# Tuning a minibinder against SarZ

SarZ is a bacterial transcriptional regulator of the helix-turn-helix family. The site considered here spanned a loop carrying a glutamate and a phenylalanine, and a helix with both basic and hydrophobic side chains. All structures and binding effects below were computed, and none was measured.

Target sequence: MNEDFKQVNDQLVRVFNDILTIEETELKKSEFKDLSIKEMHTIEAIGLHDTKTTSEVAKNLSITVGTLTVAINNLVKKNYVERVRSKEDRRVVMLKLTNRGRLCYRVHQNFHKKMVEAALTDMGDEEKQALIKGLGSLHEFLKEFY

Starting minibinder, 63 residues in three helices: VSNVTEADRRRARRLARKYLEAKAKGKNGRKVVSLDELAEVVDIFLAADDEDEADDVLDAIQQ

Predicted structure:
């Protein structure tokens, strides 16, 4: 592996692991310490004002419906998520956030906003656009693995 | 559509102040103001365009 490839690889692995560690640390410091990081990501996948099927949420998280159902049951018990009937087909059960779930969503979004703002504070516009483009290209490449 | 009254805003400010004061003293703010009440407070502040007040509550919840 040449020096540039090693640097990119090392930075990607480090940044990814750091983000996950920071997210879990901040969640456990917050008023939502009863939630796991997986439960928090499930709340994000449902969306602030959306209703979604279990299948839609499972697809967005790249997990099985069975795995997601365990997380949803716990979130319903903790009053972060509720099951509602679809307006289009009342036989279909949908997922939505409760008021508590929406608060959790907003707190988590606020954390990410402030973290990104701090990380990018000293970047010029050209640096930001290069970062956006590079991350976008990587994301499109990684989508080929799903 | 949210129709936020001045009475709603006053209540939200009282609850927010109560929560923030408890947190500043190192106390369990959730015993003083429930998460469901905090959710209402943030919704009221955002509907009223009181973004700084909403941010203060969100920041305190994260700590």
């Amino acid at each position: 592996m040449n020096e540039d490839f090693k640097q990119v690889n090392d930075q990607l692995v480090r940044v990814f692991n750091d983000i996950l560690t920071i997210e879990e640390t901040e969640l456990k410091k917050s008023e939502f310490k009863d939630l796991s990081i997986k439960e928090m990501h499930t709340i994000e996948a449902i969306g602030l004002h959306d209703t979604k099927t279990t299948s839609e949420v499972a697809k967005n998280l790249s997990i099985t419906v069975g795995t997601l159902t365990v997380a949803i049951n716990n979130l319903v018990k903790k009053n972060y998520v509720e099951r509602v009937r679809s307006k289009e087909d009342r036989r279909v059960v949908m997922l939505k956030l409760t008021n508590r779930g929406r608060l959790c969503y907003r707190v988590h979004q606020n954390f990410h906003k402030k973290m990104v703002e701090a990380a990018l504070t000293d970047m010029g516009d050209e640096e930001k656009q290069a970062l956006i483009k590079g991350l976008g290209s990587l994301h499109e490449f990684l989508k080929e693995f799903y | 559509v949210s129709n936020v009254t001045e009475a709603d805003r006053r209540r939200a400010r009282r609850l927010a102040r109560k929560y923030l004061e408890a947190k500043a003293k190192g106390k369990n703010g959730r015993k003083v103001v429930s998460l469901d009440e905090l959710a209402e407070v943030v919704d009221i502040f955002l509907a009223a365009d009181d973004e700084d007040e909403a941010d203060d509550v969100l920041d305190a919840i994260q700590q």

Each candidate was built from the best design so far, called the working design, and compared with it. Mutations were always in the binder.

## 1. Y19→H/L35→F

Binder Y19, in helix 1, hydrogen-bonded to and rested against target E31. L35, in helix 2, lay against target F32 and R100. The model suggested that Y19→H/L35→F severely hindered recognition. No reliable bound arrangement emerged, and neither mutation could be blamed individually.

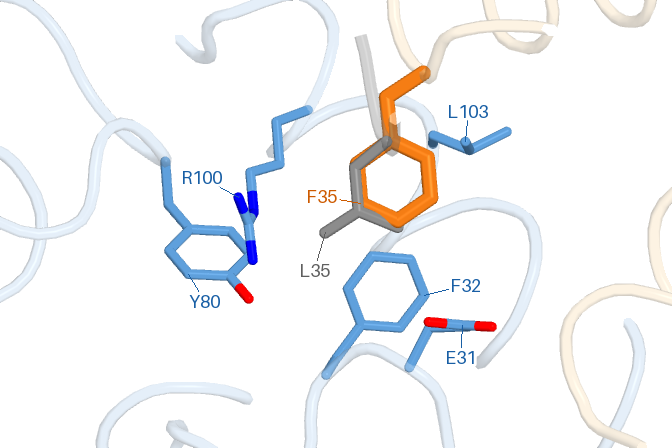
L35→F near target E31, F32 and R100, with the old side chain gray, the new one orange and target residues blue. The close-ups each come from a single predicted structure, whose polar contacts are dashed; the text goes by what most predictions agree on, which may be fewer bonds.

## 2. D43→E

D43, in helix 2, formed a salt bridge with target R106. The predicted binding verdict on D43→E was an improvement, and it became the working design. E43 paired with both R102 and R106, while binder R30 gained a salt bridge to target E31. Glutamate's extra methylene probably helped its charge reach the arginines.

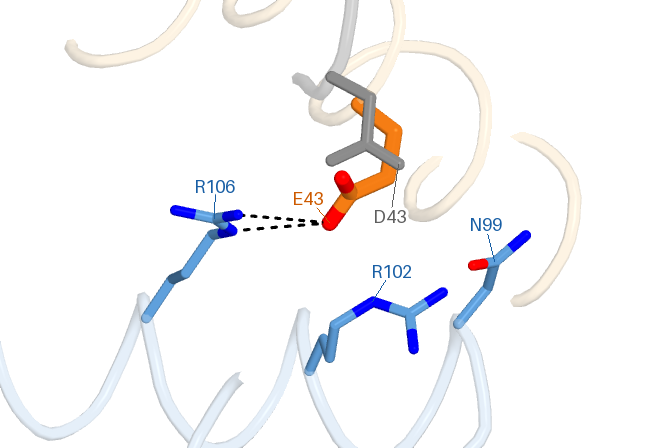
D43→E with target N99, R102 and R106.

## 3. Y19→I

This candidate replaced only the tyrosine that hydrogen-bonded to target E31. In the predictions, Y19→I was a large regression from the working design. The binder could not be placed with confidence. Isoleucine lacks both the ring and the hydroxyl, so tyrosine's shape, its hydrogen bond or both seemed important.

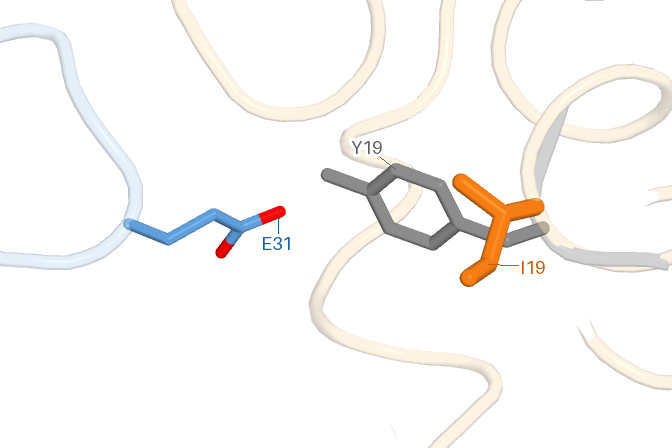
Y19→I near target E31, overlaid on the earlier design's pose.

## 4. D59→S/I61→A

In helix 3, D59 hydrogen-bonded to target N110 and formed a salt bridge with K114. Binder I61 made a backbone-to-backbone hydrogen bond with target E31 and touched E31, F32, L103 and V107. According to the model, D59→S/I61→A likely enhanced binding, and both mutations were carried forward.

S59 hydrogen-bonded to N110 and K114, while A61 kept only the backbone bond. Lost packing hardly explains a gain, though smaller side chains may have let the helix settle more comfortably. Their separate contributions were unknown.

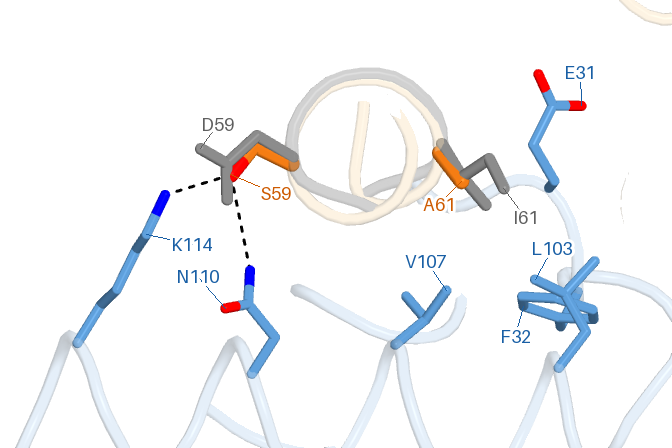
D59→S/I61→A with target E31, F32, L103, V107, N110 and K114.

## 5. E43→D/L58→F

E43 paired with target R106, and L58, in helix 3, rested on target R106, V107 and N110. E43→D/L58→F was flagged for a predicted affinity loss. D43 merely grazed target N99. F58 kept leucine's partners, but binder S59 lost its bond to N110. The shorter acid, the bulkier ring or both could have been responsible.

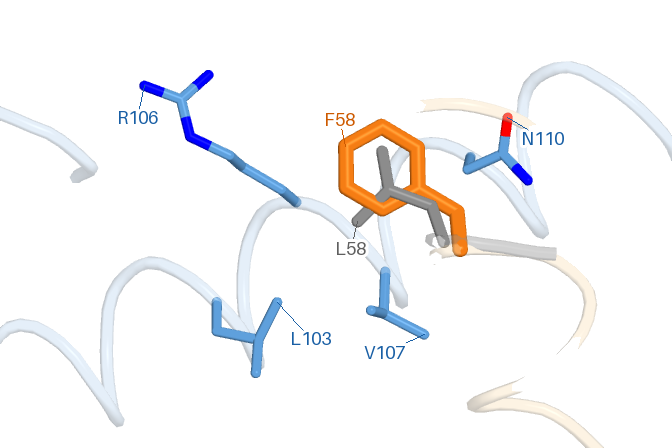
L58→F with target L103, R106, V107 and N110.

## 6. Y19→K/Q63→T

Y19 leaned on and hydrogen-bonded to target E31, while the binder's terminal Q63 just brushed target K29 and S30. The Y19→K/Q63→T form was predicted to perform far worse than the working design. No trustworthy complex was obtained. Lysine might seem a natural partner for glutamate, but the earlier isoleucine result made tyrosine's removal the likelier cause.

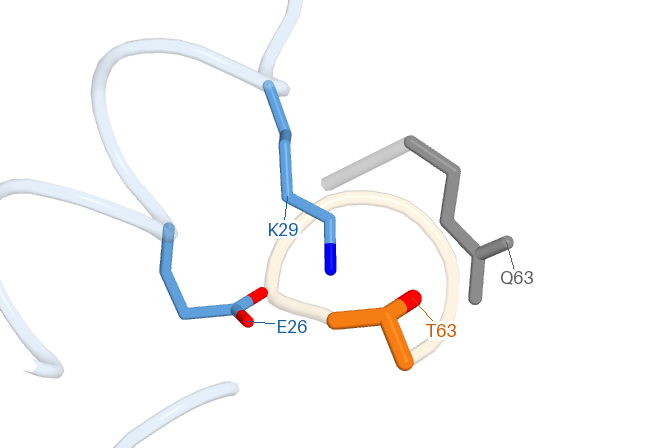
Q63→T near target E26 and K29, overlaid on the earlier design's pose.

## 7. E43→D/A61→L

E43 held its salt bridge to target R106, and A61 bonded to target E31 through the backbone. The model suggested that E43→D/A61→L hindered recognition.

D43 reached both R102 and R106 this time, so glutamate's advantage was not simply reach. L61 kept the backbone bond and added packing against E31, L103 and V107, but binder Y19 stopped packing on E31, and L35 on target F32. Leucine may have crowded its neighbours, although the reversion at 43 could also have cost something.

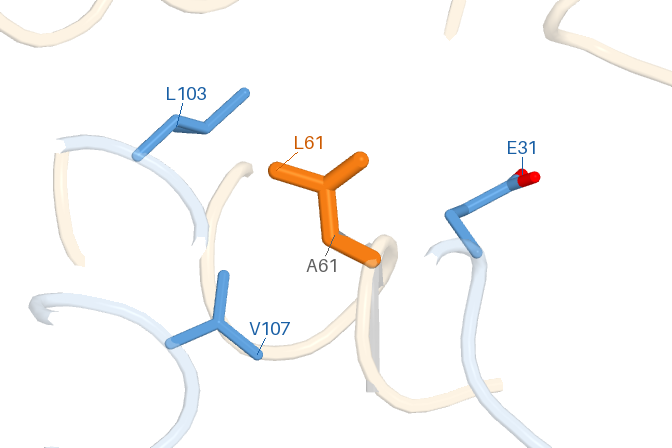
A61→L with target E31, L103 and V107.

## 8. R30→M/L35→P

R30, in a binder loop, touched target E31 and hydrogen-bonded to its backbone. L35 lay against target F32. For R30→M/L35→P, the computed verdict was weaker binding.

M30 touched E31 and F32 without the hydrogen bond, and P35 lay against target R100. Binder L38 and D55 gained contacts, but D36 lost its salt bridge to R100, and A39 and V42 left target L103. Methionine's nonpolar side chain or a proline-induced shift of helix 2 may have contributed.

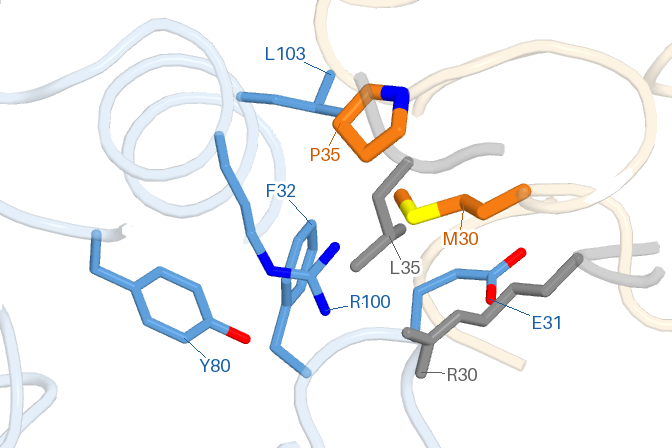
R30→M/L35→P with target E31, F32, R100 and L103.

## 9. L35→Q/L58→F

L35 covered target F32, while L58 covered target R106, V107 and N110. The prediction for L35→Q/L58→F was a large step back from the working design.

Q35 touched F32 and R100 and hydrogen-bonded to R100 and the target's E31 backbone. F58 kept the same partners, and binder S59 again lost its bond to N110. The contacts did not explain so large a drop, though burying a polar amide can cost more than its hydrogen bonds repay.

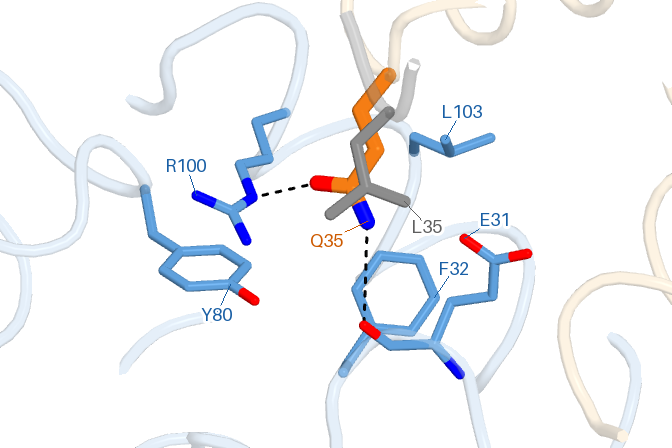
L35→Q with target E31, F32, R100 and L103.

## 10. R30→Q

R30 rested on target E31 and bonded to its backbone. From what the model said, R30→Q likely had little effect on binding, so the working design stood. Q30 kept the backbone bond and added one to the E31 side chain, while binder L38 met target L103. A neutral hydrogen-bond donor apparently served as well as a charged one.

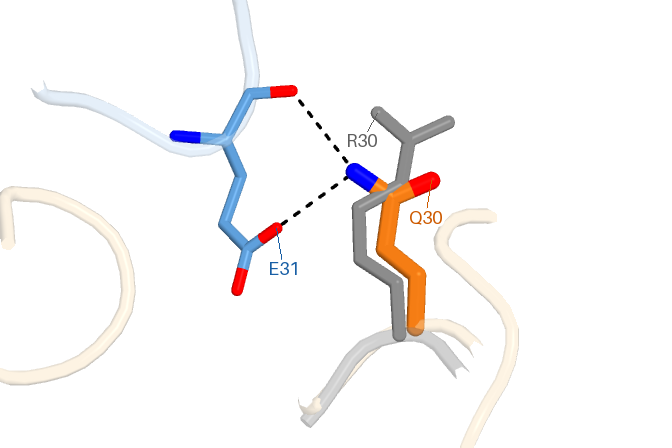
R30→Q with target E31.

## 11. D36→E

D36, in helix 2, formed a salt bridge with target R100. D36→E was flagged as probably neutral for predicted affinity and was not kept. E36 preserved the bridge and hydrogen-bonded to target N79, but binder R30 now sat near the like-charged R100. These effects may have cancelled.

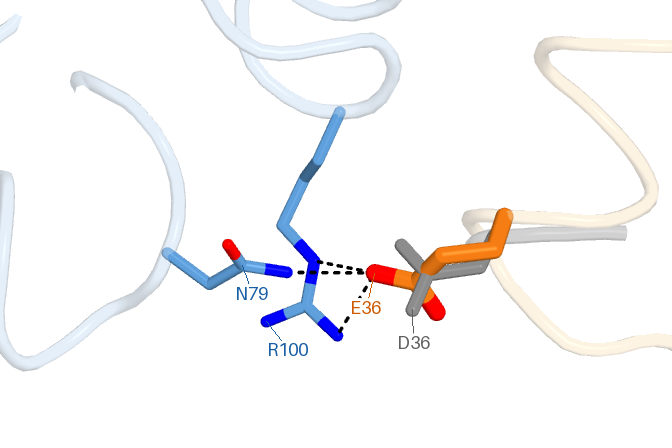
D36→E with target N79 and R100.

## 12. R30→Q/A39→G

R30 bonded to the backbone of target E31, and A39, in helix 2, rested against target N99 and L103. The R30→Q/A39→G form was predicted to outperform the working design and replaced it.

Q30 again bonded to E31's backbone and side chain, while G39 only skimmed its neighbours. Binder D36 gained a hydrogen bond to target N79 and L38 packed against L103, although S59 lost its bond to N110. Because R30→Q alone had been neutral, glycine probably made the difference, by itself or together with glutamine. Removing a methyl group may have let helix 2 sit closer.

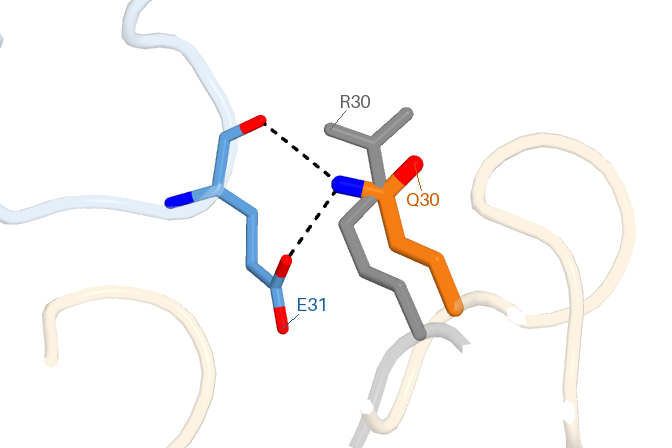
R30→Q with target E31.

## 13. N28→D/A48→S

Neither N28, in a binder loop, nor A48, in helix 2, touched the target consistently. The model suggested that N28→D/A48→S left recognition essentially unchanged, and neither mutation was adopted. S48 stayed clear of the target. D28 came near the like-charged target E31, apparently at little cost.

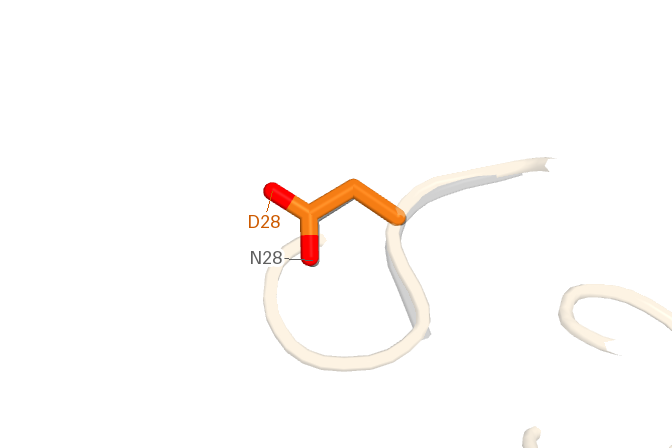
N28→D, with no target residue close enough to draw.

## 14. V4→P

V4, near the binder's N-terminus, had no lasting target contact. With V4→P, predicted binding held steady, and the working design stayed. P4 made no lasting contact either, and this loop presumably tolerated proline's rigidity.

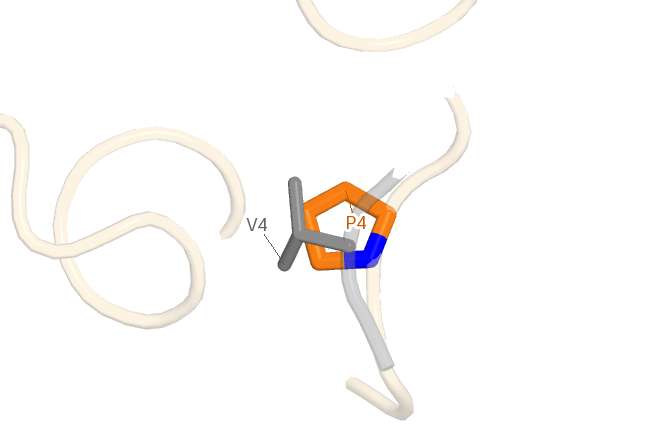
V4→P, with no target residue close enough to draw.

## 15. G39→L/S59→D

G39 skimmed target N99 and L103, and S59 hydrogen-bonded to target K114. The model rated G39→L/S59→D a major regression from the working design.

L39 pressed against target N99, R102 and L103, D59 regained its original bonds, and binder D55 paired with target K113. However, Y19 lost its packing on target E31, Q30 its bond to that residue's backbone, and D36 its bond to N79. Leucine may have wedged the surfaces apart, though the effect of restoring aspartate was not separated.

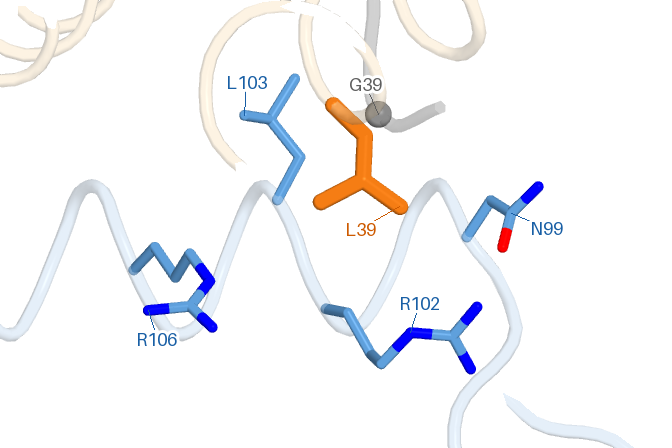
G39→L with target N99, R102, L103 and R106.

## 16. A48→S

A48 had no regular partner on the target. By the model's account, A48→S alone likely made no difference to binding, and it was left out. S48 also found no partner, consistent with a position outside the interface.

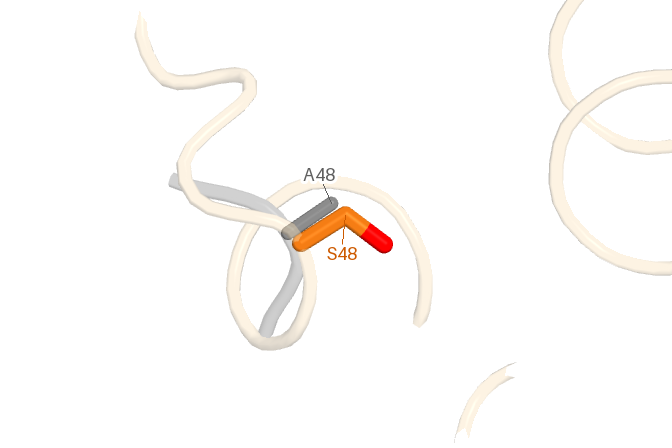
A48→S, with no target residue close enough to draw.

## 17. L38→Y/L58→I

L38, in helix 2, lay against target L103, and L58 against target R106, V107 and N110. L38→Y/L58→I was flagged for a large predicted affinity loss. No dependable binding mode was found, so contacts offered no explanation. Tyrosine's bulk or isoleucine's branching near the backbone may have spoiled the fit.

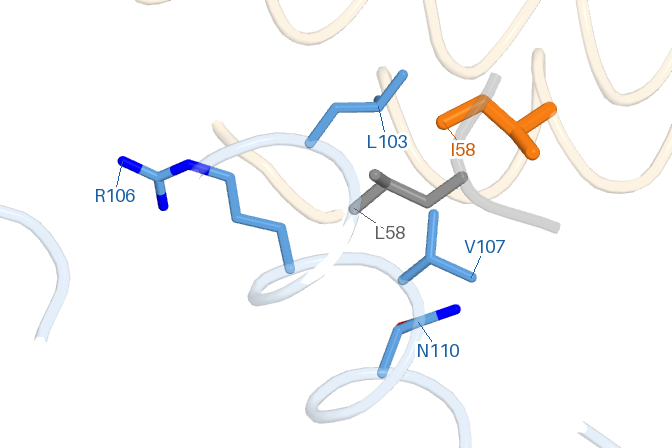
L58→I near target L103, R106, V107 and N110, overlaid on the earlier design's pose.

## What the predictions favored

Candidate 12 was the best design overall, carrying R30→Q/A39→G/D43→E/D59→S/I61→A. It was predicted to bind far better than the start, with a confidently modelled interface.

Final sequence: VSNVTEADRRRARRLARKYLEAKAKGKNGQKVVSLDELGEVVEIFLAADDEDEADDVLSAAQQ

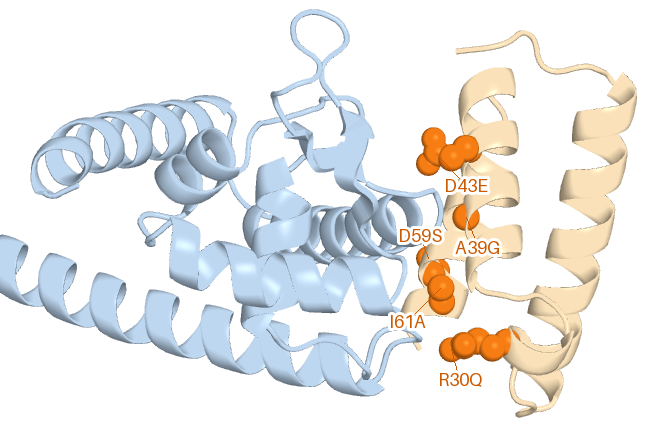
The final complex, with the target pale blue, the binder pale orange and side chains differing from the start as orange spheres.

The predictions favored surrounding target E31 with polar partners: binder Y19, a salt bridge from K23, glutamine or arginine at 30, and the backbone of 61. Tyrosine looked especially important, since every candidate lacking it lost a credible pose.

They also favored nonpolar packing, with binder L35 on target F32, L38 and V42 on L103, L46 on R106 and L58 on V107, alongside Q62 against V107 and F111. Candidates replacing leucine 35, 38 or 58 all fared worse, though always with a second mutation present.

The target's basic residues were well served by acids: aspartate or glutamate at binder position 36 for R100, glutamate at 43 for R106, and D55, supported by serine 59, for K114. Positions 4, 28 and 48 tolerated the changes tried.

Finally, the predictions favored small residues at binder positions 39 and 61, with glycine and alanine in the best design. Bulk there appeared worth avoiding, because the contacts it added came with losses elsewhere, notably around target E31.